# Fitting a minibinder to a bacterial acyltransferase

Look first at the methionine that begins our target chain, a flexible, oily side chain beside an exposed strand. The target is a bacterial acyltransferase, possibly just one domain of it, and our binder has 68 residues. Every structure and binding effect here comes from computer modelling rather than measurement.

Target: MVLGDNFAVHTSIKIICFNNIIFGKNVLIGWEVFIMDTAFHSIVDKKTGEDVGEVSAPIIIGDNCWIGSKVDILKGARLPNNCIVGFGSLLTKDYGFPEYCVVAGNPPKVIKMGVYRDPER

Starting binder: MRRRYRGIELEVLPRPDGYAAVVLTLYKYRLGERPRRLPRREAVFPPGAPVAEARAAVREFFRRLRAQ

A model of the two together, with the target as the first chain:
Amino acid sequence: MVLGDNFAVHTSIKIICFNNIIFGKNVLIGWEVFIMDTAFHSIVDKKTGEDVGEVSAPIIIGDNCWIGSKVDILKGARLPNNCIVGFGSLLTKDYGFPEYCVVAGNPPKVIKMGVYRDPER
Amino acid sequence: MRRRYRGIELEVLPRPDGYAAVVLTLYKYRLGERPRRLPRREAVFPPGAPVAEARAAVREFFRRLRAQ
């Protein structure tokens, strides 16, 4: 687990790191956020008996990101620099979100473009 | 393929006195085994400081872990 400079968190937060979780600089995390890079258990294909995907995958949160309260971030999620995640969102993978946006929901979608949180304010 | 994993659970918990507790729990496991929980570590911080102190607490836990 890597924490960039000026890492800012509120209370009631849980981060479970079994693979790797990387936070850029100036990341702000709201209340009641849950971040977990592992499912702990395999998913098995009914027909082949083989594992489906990876049990764990890295989570990468770019510089200056603001994670809203009650957000859940699961294995393989990625945010580029200067993104805001709206209250109560669920991130379960890399959705390919652009920089300078607000994403929200379950599944999450870009709901606003050309905005950011100024970490100096 | 046998791999050794180390896991971290970081919590930042509110306290009744308005302070924050930063709690680190360390796990050791191999793929296909139940994670073994190591003794938890806790640090308590005054109001308005939990942001900076959480980073410091995580760095201190990693420093202690590498020294073992």
């Amino acid at each position: 687990m890597v924490l960039g400079d000026n890492f800012a968190v509120h209370t009631s937060i849980k981060i479970i790191c079994f693979n790797n979780i990387i936070f850029g600089k100036n990341v702000l995390i709201g209340w009641e956020v849950f971040i977990m890079d592992t499912a702990f258990h395999s998913i098995v294909d009914k027909k082949t008996g083989e594992d489906v995907g990876e049990v764990s995958a890295p989570i990468i949160i770019g510089d200056n990101c603001w994670i809203g309260s009650k957000v859940d971030i699961l294995k393989g999620a990625r945010l580029p620099n200067n993104c805001i995640v709206g209250f109560g969102s669920l991130l379960t993978k890399d959705y390919g979100f652009p920089e300078y946006c607000v994403v929200a929901g379950n599944p999450p979608k870009v709901i606003k473009m050309g905005v950011y949180r100024d970490p100096e304010r | 393929m046998r791999r050794r994993y180390r896991g971290i659970e970081l919590e930042v918990l509110p306290r009744p006195d308005g302070y924050a507790a930063v709690v680190l729990t360390l796990y050791k496991y191999r793929l296909g085994e139940r994670p073994r929980r190591l003794p938890r570590r806790e640090a308590v911080f005054p109001p308005g400081a939990p942001v900076a102190e959480a980073r410091a607490a995580v760095r201190e836990f990693f420093r202690r872990l590498r020294a073992q």

Initially, the binder's first strand pairs with the target's strand through backbone hydrogen bonds, while its helix meets target Met1, Leu3, Gly4, Asp5 and Ala8. Substitutions are always in the binder, and each mutant builds on the best design so far.

## Mutant 1

We begin with p.Glu9Asp, p.Leu10Ile and p.Pro14Met. Binder Glu9 forms a salt bridge with target Lys14, Leu10 rests against target Met1 and Ile15, and Pro14 meets target Thr11 and Ser12.

The trio is predicted to weaken binding. No reliable placement emerges, and we cannot separate the three effects.

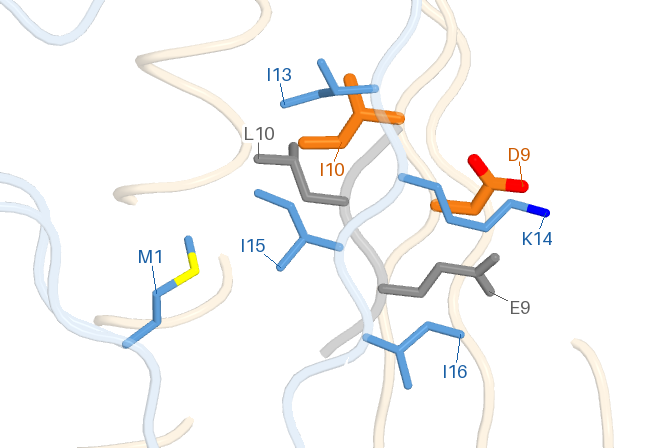
Here are p.Leu10Ile and p.Glu9Asp, old side chains gray and new orange, with target Met1, Lys14 and Ile15 in blue. The close-ups each come from a single predicted structure, whose polar contacts are dashed; only those that persist from model to model count as bonds in the text.

## Mutant 2

Next, p.Phe62Arg replaces a helix residue whose ring lies against target Met1.

This mutant is predicted to bind more weakly, and its position is uncertain. Perhaps this particular design relies on that nonpolar contact.

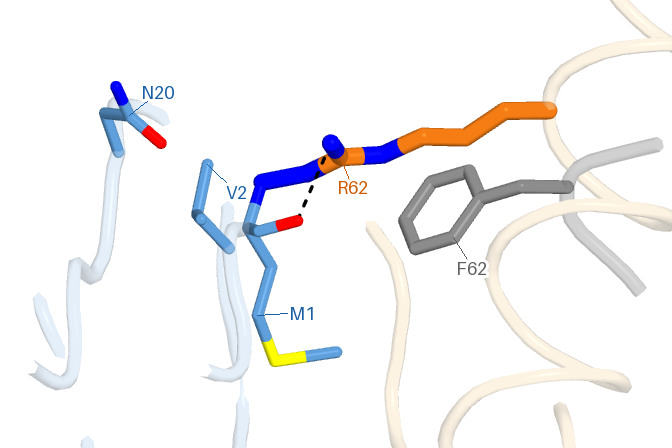
We see p.Phe62Arg near target Met1, Val2 and Asn20.

## Mutant 3

Now take p.Ile8Met, p.Val12Gln and p.Pro14Ser. The original side chains touch, respectively, the target's Met1, its Val9 and Thr11, and its Thr11 and Ser12.

By the model, this mutant is less likely to bind. There is no dependable complex to inspect, though polar glutamine may suit valine's niche poorly.

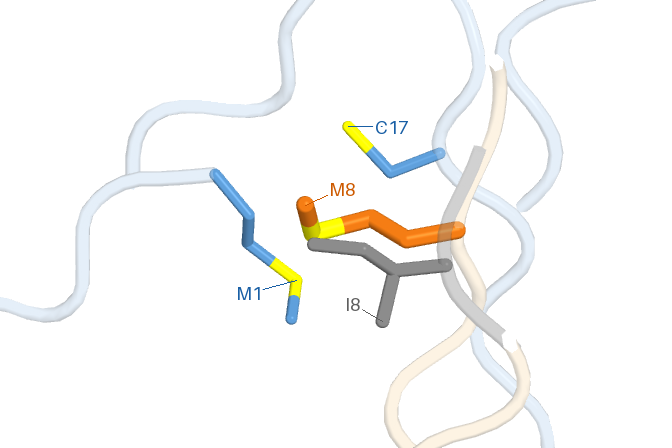
Overlaid on the earlier pose, p.Ile8Met appears with target Met1 and Cys17.

## Mutant 4

This mutant combines p.Glu9Lys, p.Val12Pro and p.Pro14Tyr. Binder Glu9 pairs with target Lys14, Val12 makes backbone hydrogen bonds with target Ser12 and Ile13, and Pro14 touches target Thr11 and Ser12.

Together they are predicted to diminish binding, leaving the arrangement unresolved. Proline lacks the backbone hydrogen used in strand pairing, and lysine could repel target Lys14; either might contribute.

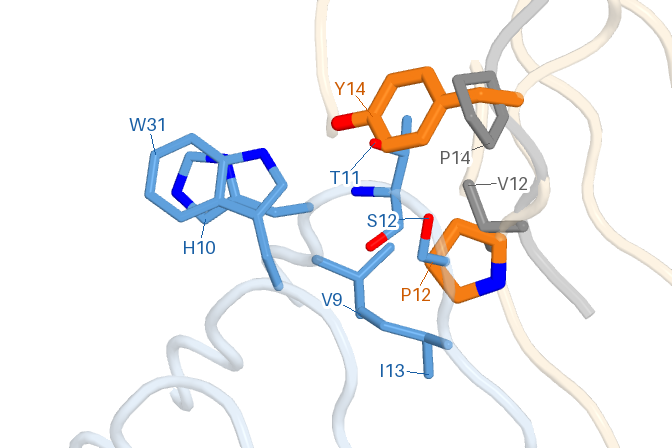
On the earlier pose, p.Val12Pro and p.Pro14Tyr are shown with target Val9 through Ile13.

## Mutant 5

Consider p.Arg6Met, p.Glu11Asp and p.Tyr29Trp. Binder Arg6 grazes target Cys17 and Phe18, Glu11 lies against target Lys14, and Tyr29, on the second strand, meets target Phe18.

Binding is predicted to weaken. Without a trustworthy placement, contacts cannot tell us why.

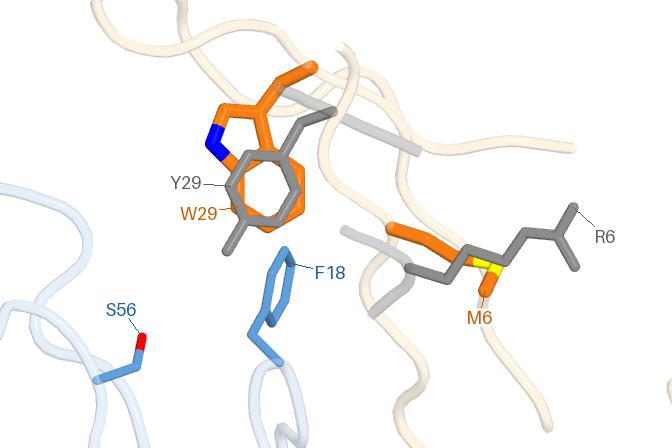
Superimposed on the earlier pose are p.Arg6Met and p.Tyr29Trp, with target Phe18 and Ser56.

## Mutant 6

In the helix, p.Val51Leu enlarges a side chain touching target Ala8.

Predicted binding is about the same. Leucine keeps that contact, apparently adding little, so we stay with the starting design.

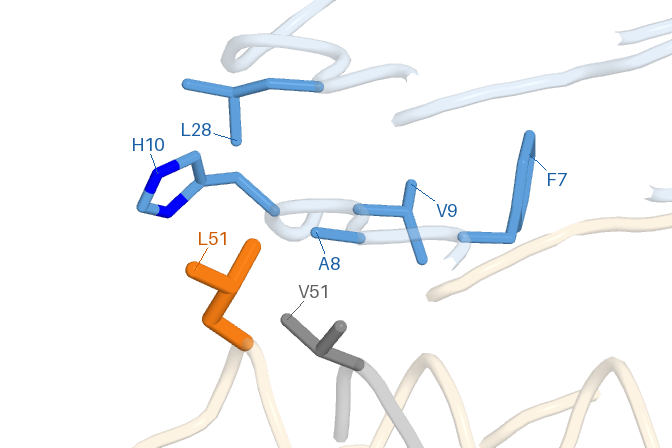
This view shows p.Val51Leu near target Phe7, Ala8 and Val9.

## Mutant 7

Now come p.Pro39Glu, p.Val51Gly and p.Arg55Lys. Binder Pro39, on the third strand, has no lasting target contact. Val51 touches target Ala8, while Arg55 hydrogen-bonds to target Gly4's backbone and forms a salt bridge with target Asp5.

The combination is predicted to boost binding and becomes the best design so far. Lys55 keeps the salt bridge, lies along target Leu3 and Gly4, and hydrogen-bonds to Leu3's backbone. Gly51 only skims target Phe7 through Val9, and Glu39 stays unengaged. Lysine may fit this loop better, but no substitution can take sole credit.

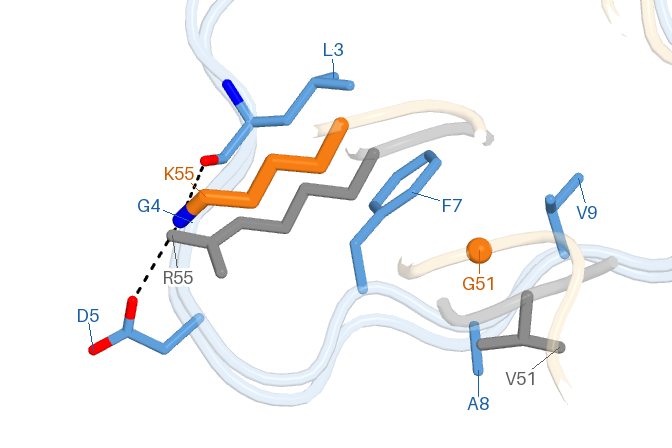
Target Leu3, Gly4, Asp5 and Ala8 accompany p.Arg55Lys and p.Val51Gly.

## Mutant 8

On that background we have p.Glu9Tyr, p.Glu11Val and p.Ala54Val. Both glutamates touch target Lys14, Glu9 through a salt bridge, and helix residue Ala54 brushes target Leu3.

The mutant is predicted to bind more weakly. Tyr9 contacts target Ile16, Phe18 and Phe40, Val11 still meets target Lys14, and Val54 makes only glancing contacts. Losing the salt bridge, along with binder Leu10's contact with target Met1, may outweigh the gains.

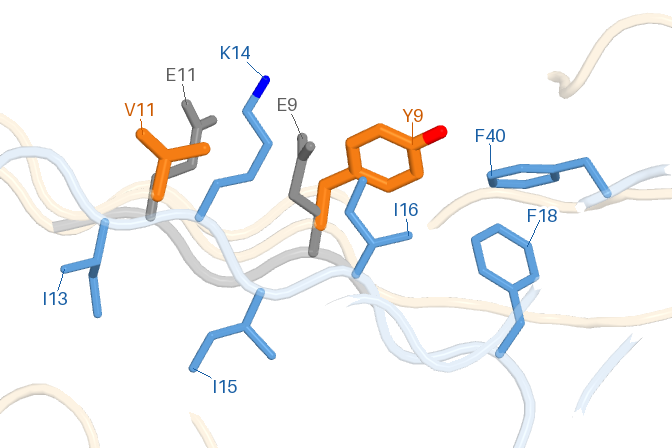
Here p.Glu9Tyr and p.Glu11Val appear with target Lys14, Ile16, Phe18 and Phe40.

## Mutant 9

Alone, p.Leu10Lys changes the strand residue resting against target Met1 and Ile15.

It is predicted to diminish binding sharply, and no convincing complex results. The likely cost is putting a charge among nonpolar side chains.

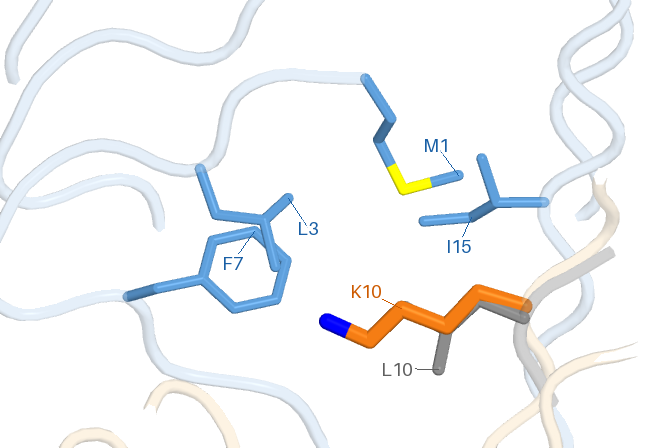
Laid onto the earlier pose, p.Leu10Lys is shown with target Met1, Leu3, Phe7 and Ile15.

## Mutant 10

Next are p.Glu9Asn, p.Leu10Ala and p.Glu33Leu. Binder Glu9 contacts target Lys14 and Ile16, Leu10 meets target Met1 and Ile15, and loop residue Glu33 grazes target His41.

By the model, this mutant is far less likely to bind, and its placement is unclear. Removing both a charge partner and leucine's bulk is a plausible cause, though neither is isolated.

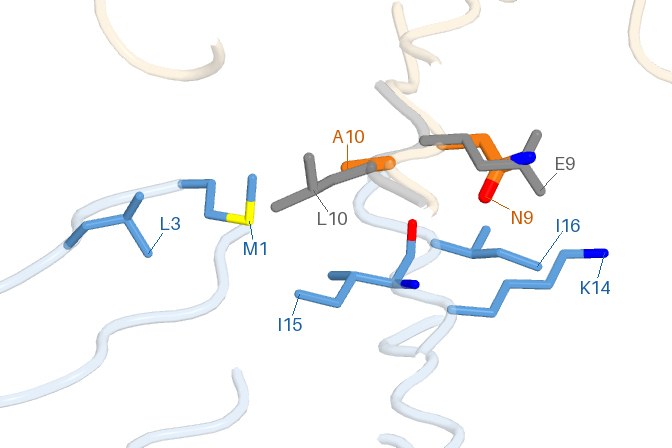
We see p.Leu10Ala and p.Glu9Asn with target Met1, Lys14, Ile15 and Ile16.

## Mutant 11

We return to p.Phe62Arg. In the best design so far, Phe62 has no persistent target contact.

Predicted binding hardly changes, and phenylalanine stays. Arginine brushes target Met1 and Val2, while binder Val58 gains contact with Met1. Here the ring apparently has little to lose.

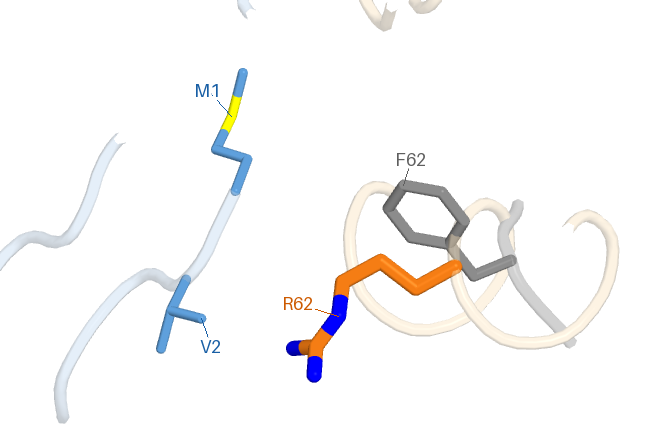
Target Met1 and Val2 are drawn beside p.Phe62Arg.

## Mutant 12

With p.Pro14Leu, we replace the strand residue touching target Thr11 and Ser12.

The mutant is predicted to bind about as well, and is set aside. Leucine keeps only the Thr11 contact. Binder Glu11 gains a salt bridge with target Lys14 while Glu9 loses target Ile16, perhaps an even trade.

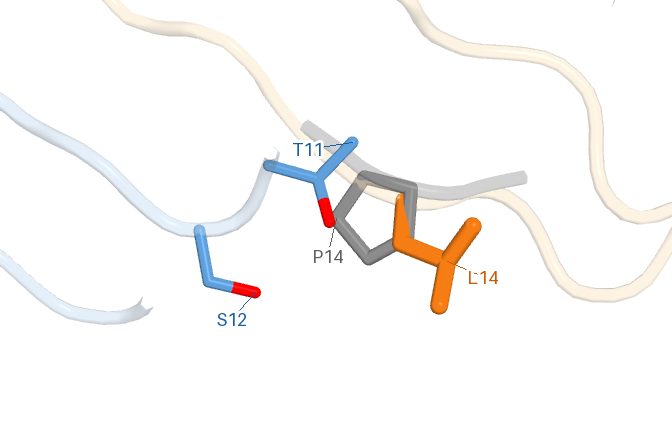
This is p.Pro14Leu beside target Thr11 and Ser12.

## Mutant 13

On the second strand, p.Tyr29Ile removes a ring that leans on target Phe18.

Predicted binding holds level, so tyrosine remains. Isoleucine also reaches Phe18, suggesting that a ring is optional. Elsewhere, binder Val12 gains contact with target Val9, and Lys55 loses its hydrogen bond to target Leu3.

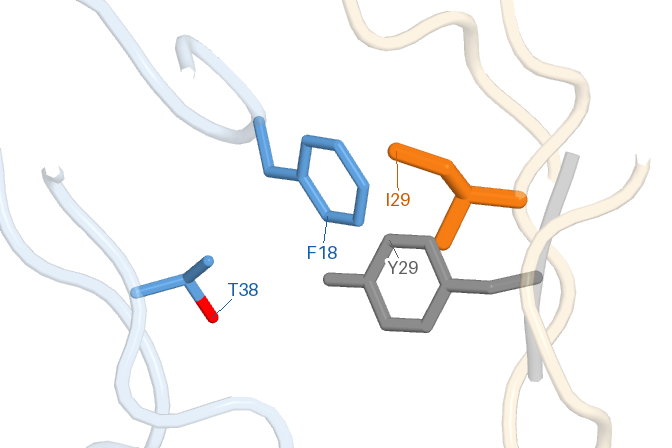
Target Phe18 and Thr38 appear with p.Tyr29Ile.

## Mutant 14

Near the start of the helix, p.Pro50Ala alters a residue lying against target Val9.

This is predicted to strengthen binding, and we carry it forward. Alanine only grazes Val9, but binder Val12 now contacts that residue, and Val58 meets target Met1. Removing the rigid proline may let the interface settle.

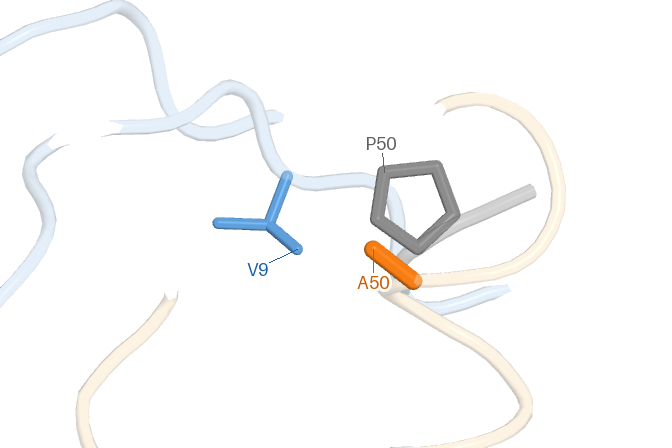
Here is p.Pro50Ala with target Val9.

## Mutant 15

Again we meet p.Phe62Arg, now in a design where Phe62 touches target Met1.

Predicted binding is essentially unchanged, and the substitution is not kept. Arginine makes only faint contact with Met1. This interface may tolerate losing the ring better than the starting one does.

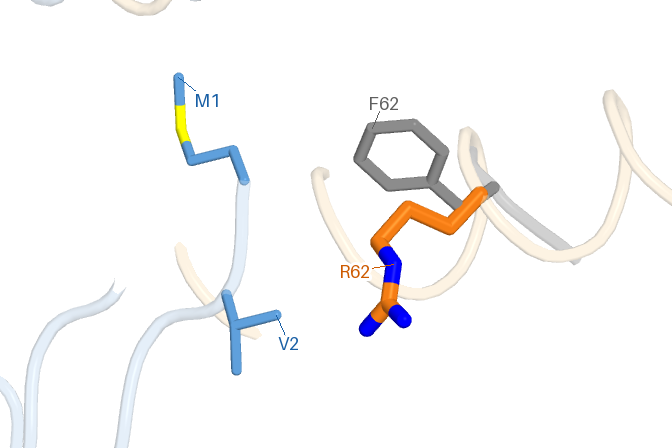
The view shows p.Phe62Arg with target Met1 and Val2.

## Mutant 16

Now p.Gly48Glu changes an early helix position with no sustained target contact.

The mutant is predicted to bind more tightly and becomes the best design so far. Glutamate makes no lasting contact either, so the contacts do not explain the gain.

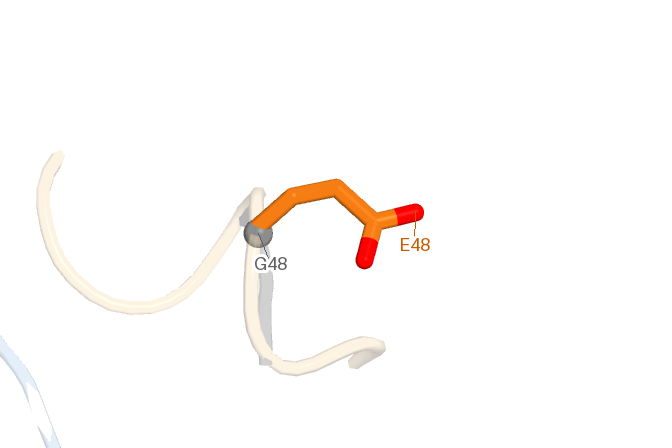
We see p.Gly48Glu, with no target residue near enough to draw.

## Mutant 17

Take p.Pro14Ser, p.Leu31Phe and p.Val58Met together. Binder Pro14 touches target Thr11 and Ser12, loop residue Leu31 meets target Val55, and Val58 rests on target Met1.

They are predicted to weaken binding. Ser14 retains only target Thr11, and Phe31 shifts to target Ser42. Met58 keeps target Met1, but binder Ile8 loses it. Those lost contacts may matter, though we cannot single out a substitution.

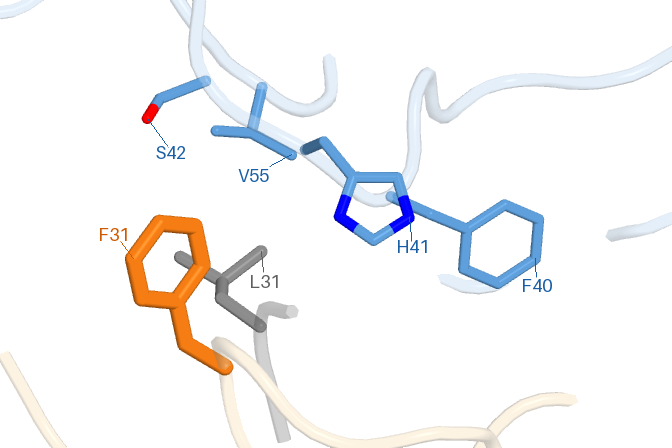
Here p.Leu31Phe appears with target Phe40, His41, Ser42 and Val55.

## What this target wants

The overall best is mutant 16, carrying p.Pro39Glu, p.Gly48Glu, p.Pro50Ala, p.Val51Gly and p.Arg55Lys. It is predicted to bind far more tightly than the start, with a confidently modelled interface.

Final binder: MRRRYRGIELEVLPRPDGYAAVVLTLYKYRLGERPRRLERREAVFPPEAAGAEAKAAVREFFRRLRAQ

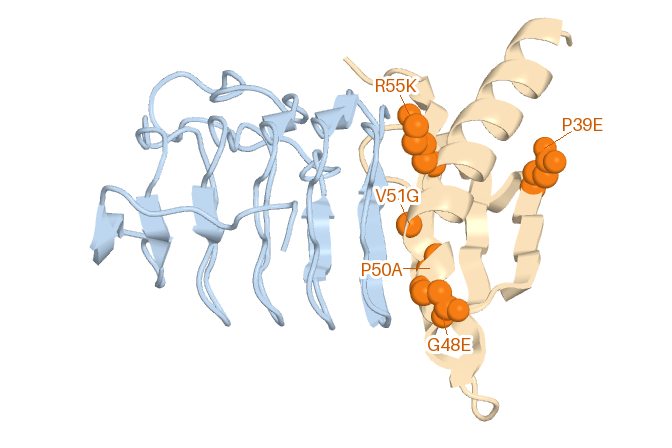
The whole complex shows the target in pale blue, the binder in pale orange, and side chains that differ from the start as orange spheres.

The predictions favor a paired strand, with binder Ile8, Leu10 and Val12 supplying backbone hydrogen bonds and nonpolar side chains. The clearest case is Leu10, against target Met1 and Ile15. They also appear to favor Glu9 opposite target Lys14, although that position never changes alone.

In the helix, the favored design places Lys55 by target Asp5, and Val58 and Phe62 against target Met1, though the ring is dispensable in later designs. Ala50 and Glu48 each improve predicted binding with little or no direct contact. Binder position 29 accepts tyrosine or isoleucine against target Phe18, and position 14 accepts proline or leucine.

Above all, the predictions argue against lysine at binder position 10. More tentatively, because these changes come in groups, they disfavor shrinking Leu10, replacing Glu9, or putting glutamine or proline at position 12.